Scientist: The target is a bacterial DUF4242 domain-containing protein: MPQFVIEREMPGAGKLGPEELKGASQGSCNVLRELGPEIQWVHSYVTDDKIYCVYRAPSEELIRKHAVTAGFPANSIAQVRATIDPTTAE

The starting binder is a nanobody, numbered sequentially along its chain: QVQLAESGGGLVQPGGSLRLSCSASGGDFRKYSLGWYRQAPGKQRELVASIDMYDGTDTNYADSVKGRFTISRDNVEKRVYLEMNNLKPEDTAVYYCNARNFFGSYWGQGTQVTVSS

Here is the predicted structure of the unmutated complex.
């Protein structure tokens, strides 16, 4: 299944507390349940002013559907072509 | 906090058309995704259509309304619309306007749409 990295511009994201992050995560999960099992949230990285989300889905279209429905920015959506780490150098 | 108020509901014959409107006050309207949900008696509330924040270039529709309903937003007037064409008895429900951002979800009071002969 294709994997995507979504960049979301979220000014002040790095200052969000646990309850705010929990609320946003619950909103995302509710929309994912509505869209069905084909779209999977893997995890997200929260930085100072951006959130980078990793999803598995059959298409970019379904990623945008989730974003529109959940009310999350989707400033950039990039399909993962390869994953590399130190073991790749071996 | 954004406050939402729906209008435009009513009684219409099958095959007819209605245009729902939802006005917003408070908050930064452009920074919300907007949507229409509906709830028929004895059923759960379901998504009808949603439109992305800012320019609203991305939209999403329930399969049951694709090709018949159109969502749009007017950022100047701070309104979201639902154009409903070729209405069917199954479209009878209370329709709710919704605004969402990262921090929350805000709802209007609902407007009744009844499709009956």
């Amino acid at each position: 299944m294709p994997q995507f990295v979504i960049e979301r511009e979220m000014p002040g994201a790095g200052k969000l507390g646990p309850e705010e992050l929990k609320g946003a995560s619950q909103g995302s999960c509710n929309v994912l349940r509505e869209l069905g099992p084909e779209i999977q949230w893997v995890h997200s990285y929260v930085t100072d002013d951006k959130i980078y989300c990793v999803y598995r889905a059959p298409s970019e279209e379904l990623i945008r559907k989730h974003a529109v429905t959940a009310g999350f920015p989707a400033n950039s959506i990039a399909q993962v072509r390869a994953t590399i780490d130190p073991t790749t150098a071996e | 906090q954004v406050q939402l108020a729906e209008s435009g509901g009513g009684l219409v014959q099958p095959g007819g058309s209605l245009r729902l409107s939802c006005s917003a006050s408070g908050g930064d309207f452009r920074k919300y995704s907007l949507g229409w949900y509906r709830q028929a008696p004895g059923k759960q509330r379901e998504l009808v259509a949603s439109i992305d924040m800012y320019d609203g270039t991305d939209t999403n529709y329930a399969d049951s309304v694709k090709g018949r309903f159109t969502i749009s937003r007017d950022n100047v007037e701070k309104r979201v619309y639902l154009e409903m064409n070729n209405l069917k008895p199954e479209d009878t429900a209370v329709y709710y306007c919704n605004a969402r951002n990262f921090f929350g979800s805000y709802w209007g009071q609902g407007t009744q749409v009844t499709v009956s002969s």

How does it sit?

Colleague: All structures and binding effects here are computed predictions, with no experimental measurements behind them. In CDR3, Phe102 nestles among target Met10, Ala24, Ile51 and Phe72, while Phe103 touches Leu16. Along a target helix, binder Asp58 forms a salt bridge with Arg64, Asn60 meets Lys65, Asp52 rests on Val68 and Arg100 on Ala70. Binder Ser33 hydrogen-bonds to the Val68 backbone, and Met53 lies against the target loop at Gly71 and Pro73.

Scientist: Taking that as the working design, what does S33P in CDR1 do?

Colleague: It is predicted to weaken binding. Ser33 reaches the backbone of target Val68, but the variant has no reliable placement. Proline's rigid ring may distort the loop or crowd the helix.

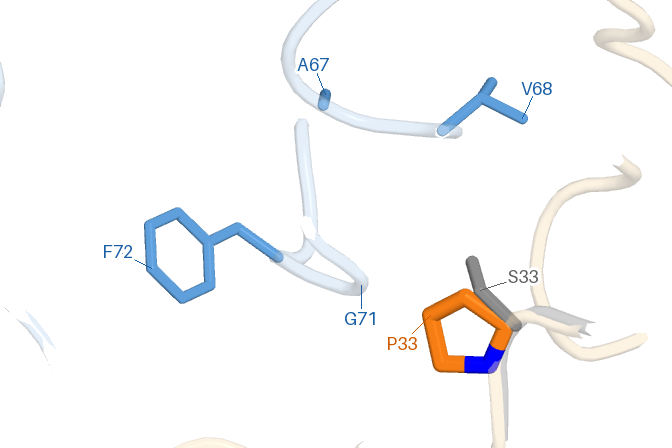
S33P laid onto the earlier pose near target Val68 and Gly71, with the old side chain gray, the new one orange and target residues blue. These views use one predicted model apiece and draw its polar contacts as dashes; a bond that most other predictions lack is treated as absent in the text.

Scientist: What about I51T, D52G, F102Q and F103Y?

Colleague: Together they are computed to be unfavorable, with the pose uncertain. Binder Ile51 only grazes the target, but glycine removes the side chain against Val68, and both CDR3 replacements bring polar groups to a greasy surface.

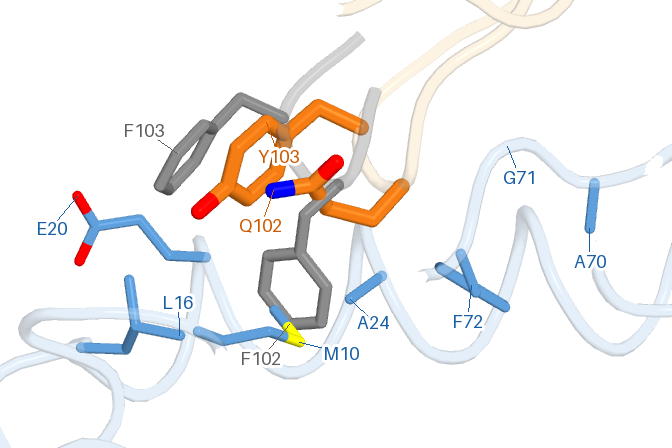
F102Q and F103Y with target Met10, Leu16 and Phe72.

Scientist: And S33N with F102L?

Colleague: That variant is predicted to bind more weakly and has no dependable pose. Asparagine may be too bulky beside target Val68, or leucine may underfill the Phe102 pocket.

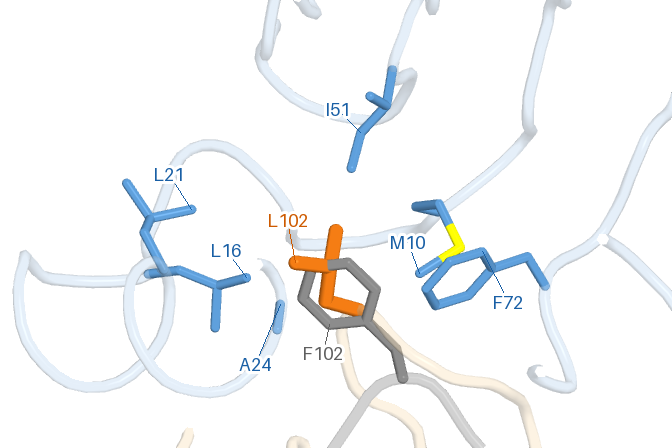
F102L with target Met10, Ala24, Ile51 and Phe72.

Scientist: How do F102S and F103R fare?

Colleague: The pair is predicted to be deleterious, and the placement is unclear. A small polar group and a charge are probably poor substitutes for rings against target Met10, Phe72 and Leu16.

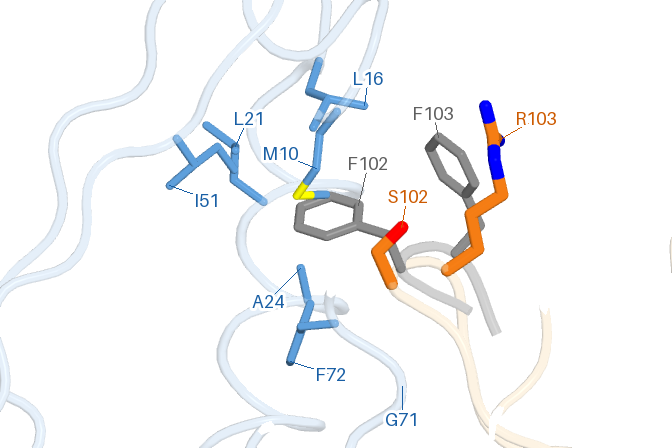
F102S and F103R with target Met10, Leu16 and Phe72.

Scientist: What happens with D52E and R100Q?

Colleague: They are predicted to weaken binding, leaving no trustworthy pose. Glutamate lengthens the side chain against target Val68, while glutamine shortens and neutralizes the one on Ala70. Either could matter.

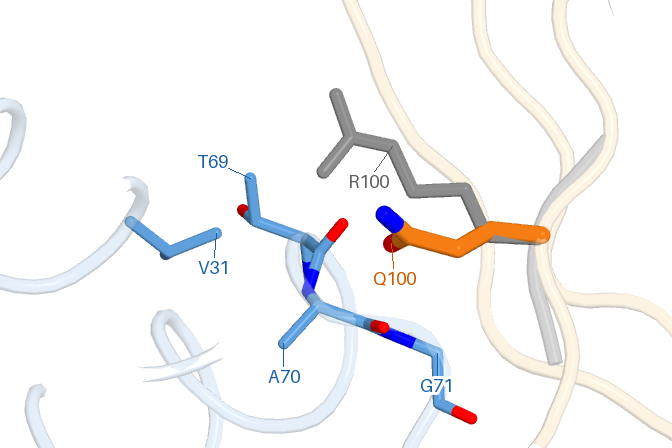
R100Q laid onto the earlier pose near target Thr69 and Ala70.

Scientist: And T57R with D58Y in CDR2?

Colleague: This variant is predicted to bind much more tightly and becomes the working design. Neither residue at 57 makes steady contact. Tyr58 replaces the salt bridge to target Arg64 with packing, and an aromatic face against arginine may be worth more than an exposed ion pair, though the mutations come together.

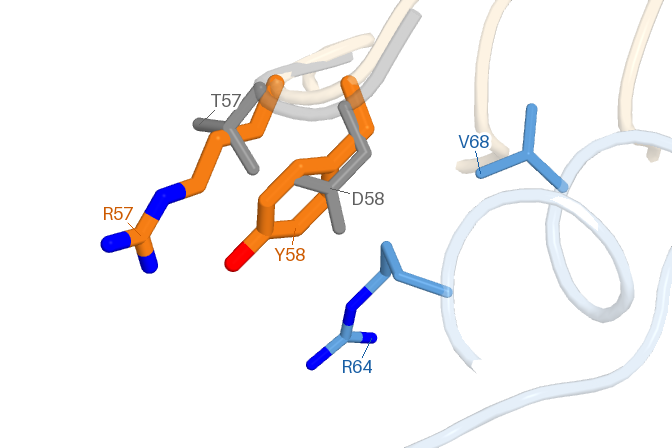
D58Y and T57R with target Arg64 and Val68.

Scientist: From there, what about S33A and R100L?

Colleague: They are computed to be strongly unfavorable, with no convincing pose. Alanine cannot make the serine's bond to target Val68, and leucine removes the long, charged side chain at Ala70. Their effects cannot be separated.

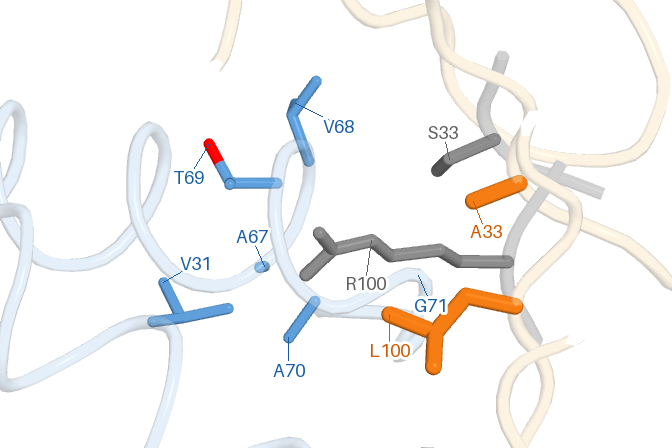
R100L and S33A with target Val68, Thr69 and Ala70.

Scientist: Suppose the mutations are I51W, D52G, Y58D and F102M.

Colleague: Much weaker binding is predicted, and the pose is unresolved. The binder gives up its rings at target Arg64 and Phe72 and its side chain at Val68, while adding bulk at a marginal contact.

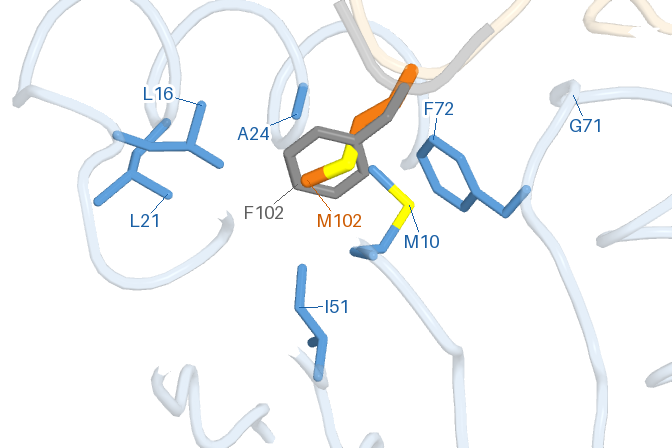
F102M with target Met10, Ala24, Ile51 and Phe72.

Scientist: What about S33P, I51L, N101A and F102M?

Colleague: That set is predicted to be highly deleterious, without a clear placement. Binder Ile51 and Asn101 only brush the target. Proline is already unfavorable alone, making it a suspect, though the Phe102 pocket contact is altered too.

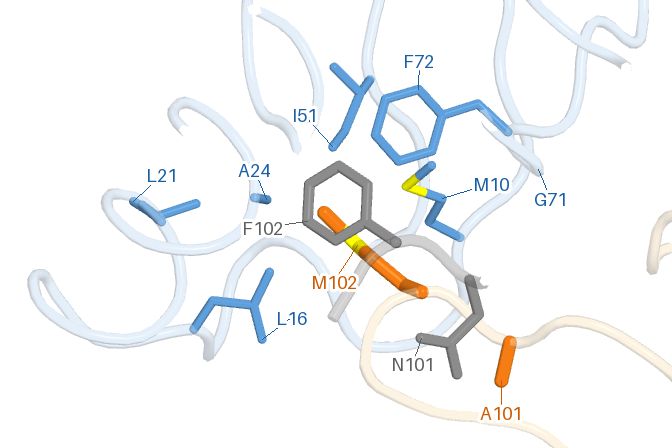
F102M and N101A with target Met10, Gly71 and Phe72.

Scientist: And M53L, Y58E, N101S and F102M?

Colleague: They are predicted to weaken binding greatly. Met102 keeps the pocket contacts and Ser101 remains peripheral, but Leu53 loses target Phe72 and Pro73, and Glu58 leaves Arg64 for Val68. New contacts from binder Ser33 to the Gly71 backbone and Phe103 to Met10 apparently do not compensate.

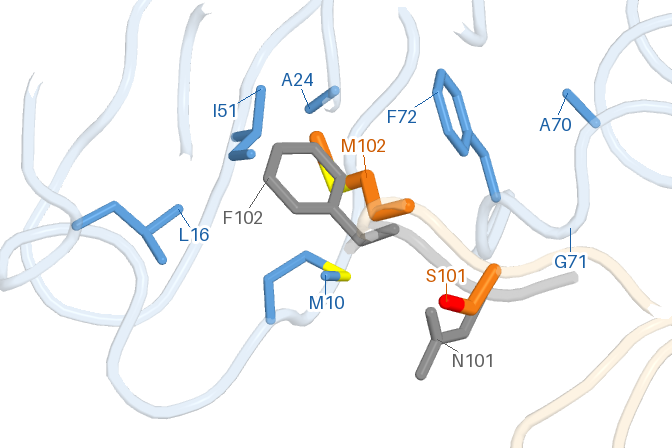
F102M and N101S with target Met10, Ala70 and Phe72.

Scientist: What does S105D in CDR3 do alone?

Colleague: It is predicted to be beneficial and joins the working design. Neither side chain touches the target steadily, yet binder Arg100 gains a hydrogen bond to the Thr69 backbone and Phe103 reaches Met10. The aspartate may act indirectly by positioning CDR3.

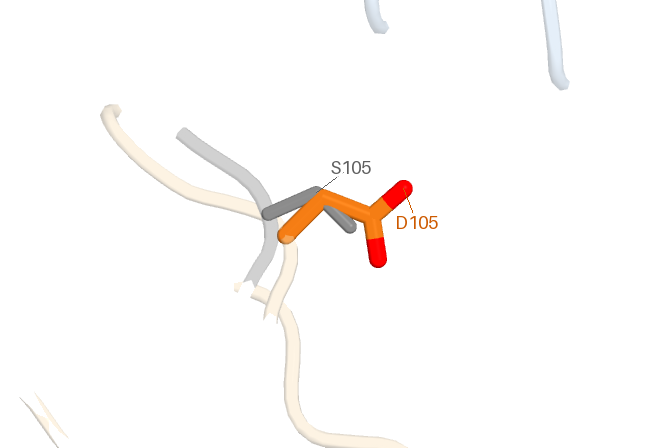
S105D, with no target residue close enough to be drawn.

Scientist: How about D52Y, Y58I, N101G and F102Y?

Colleague: The combination is computed to be very unfavorable, and its pose is doubtful. Phe102 in the working design fills the pocket and bonds backbone to backbone with target Gly71. Burying a hydroxyl there could be costly, as could crowding Val68, losing the ring at Arg64 or loosening CDR3 with glycine.

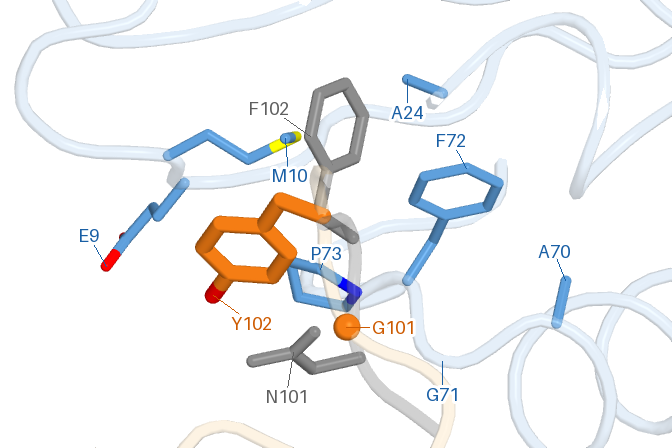
F102Y and N101G with target Met10, Gly71 and Phe72.

Scientist: And K31D, S33G, S50G and M53L?

Colleague: These are predicted to strengthen binding, and all are carried forward. Position 31 stays out of contact, both glycines merely skim target Val68, and Leu53 retains Pro73. The Ser33 and Phe102 hydrogen bonds disappear, while framework Tyr37 gains target Glu34. Smaller side chains may let the binder settle differently, but no single mutation can be credited.

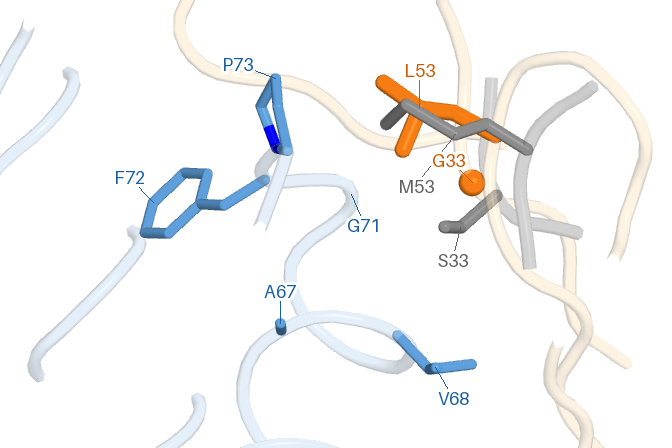
M53L and S33G with target Val68, Gly71 and Pro73.

Scientist: What about L53K with F102M?

Colleague: That is predicted to be neutral, so the working design stands. Lys53 keeps target Pro73 and adds packing and a backbone hydrogen bond at Gly71. Met102 holds the pocket's core but loses Arg8 and Pro73, which Phe102 now reaches. Gain and loss may cancel.

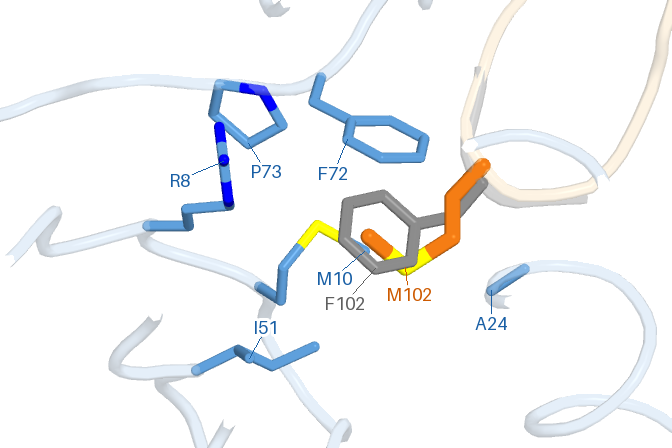
F102M with target Arg8, Met10, Phe72 and Pro73.

Scientist: And G33A, L34M, Y54D and Y58D?

Colleague: This variant is predicted to bind far more weakly. Binder positions 33 and 34 change little in contact, and Asp54 loses a faint touch on target Pro73. Asp58 regains the Arg64 salt bridge and meets Val68. Losing the Tyr58 ring may contribute, but the contacts hardly explain so large a drop.

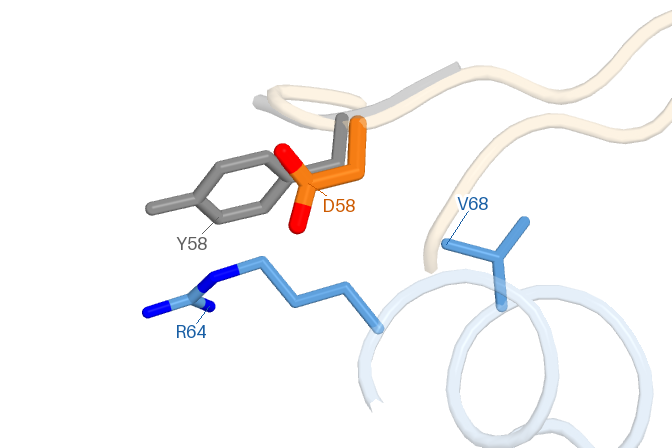
Y58D with target Arg64 and Val68.

Scientist: What comes of D52Y, L53H, N101Y and F102Y?

Colleague: They are predicted to be severely deleterious, with no credible pose. Bulky rings arrive beside target Val68, Gly71 and Pro73, and a hydroxyl is added to the pocket residue, so crowding is plausible.

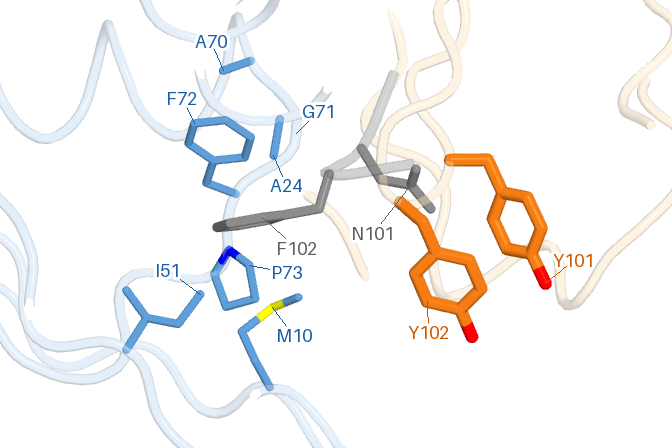
F102Y and N101Y laid onto the earlier pose near target Met10, Gly71 and Phe72.

Scientist: What about Y58E by itself?

Colleague: It is predicted to weaken binding. Tyrosine lies against target Arg64, whereas glutamate only grazes Arg64 and Val68. Opposite charge seems no substitute for that packing.

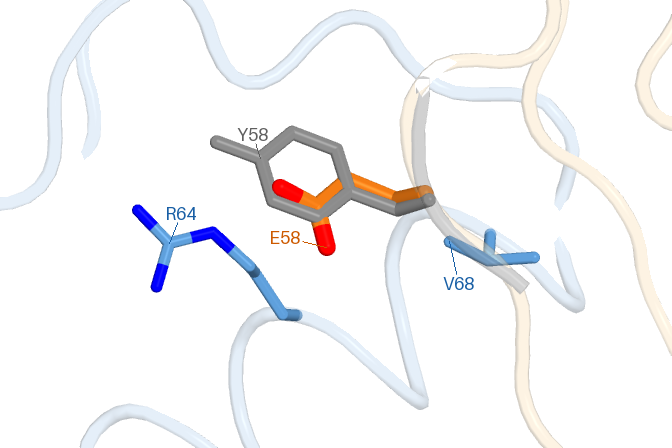
Y58E with target Arg64 and Val68.

Scientist: And Y58D with F102M?

Colleague: The pair is computed to be unfavorable. Asp58 trades packing on target Arg64 for a salt bridge, and Met102 again misses Arg8 and Pro73.

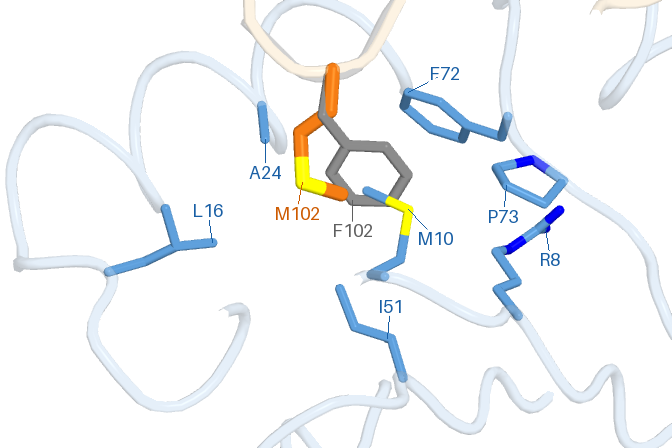
F102M with target Arg8, Met10, Phe72 and Pro73.

Scientist: And Y58D alone?

Colleague: Weaker binding is predicted, despite the salt bridge to target Arg64 and a new hydrogen bond from binder Asn60 to Thr69. With binder Arg57 unchanged, this isolates a preference for tyrosine, probably for its broad face.

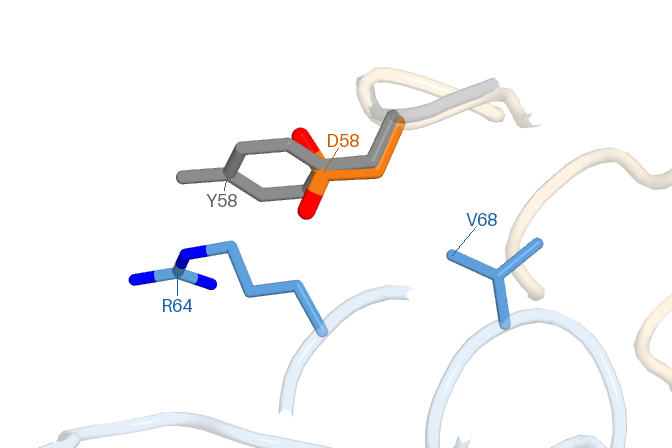
Y58D with target Arg64 and Val68.

Scientist: Which design is best overall?

Colleague: The one carrying K31D, S33G, S50G, M53L, T57R, D58Y and S105D. It has a confidently modelled interface and is predicted to bind much more tightly than the start: QVQLAESGGGLVQPGGSLRLSCSASGGDFRDYGLGWYRQAPGKQRELVAGIDLYDGRYTNYADSVKGRFTISRDNVEKRVYLEMNNLKPEDTAVYYCNARNFFGDYWGQGTQVTVSS

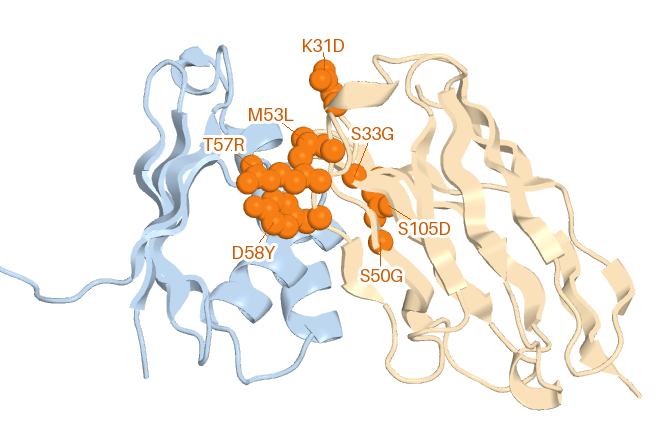
The final complex, target pale blue and binder pale orange, with side chains that differ from the start as orange spheres.

Scientist: So what does this target want from a binder?

Colleague: The predictions favor hydrophobic side chains in CDR3: Phe102 in the pocket of target Met10, Ala24, Ile51 and Phe72, and Phe103 against Met10 and Leu16. Methionine at 102 appears tolerable alongside Lys53. Against target Arg64, they favor tyrosine at 58 over either acid.

Binder Arg100 forms a salt bridge with target Glu34 and bonds to the Thr69 backbone, possibly helped by Asp105, and Tyr37 also hydrogen-bonds to Glu34. Binder Asp52, Leu53 and Asn60 cover Val68, Pro73 and Lys65, with small residues at 33 and 50 beside the helix.

The predictions argue against proline at 33 and acids at 58. They also disfavor polar residues at 102 and replacing Asp52 or Arg100, though that evidence comes only from combined mutations with uncertain poses.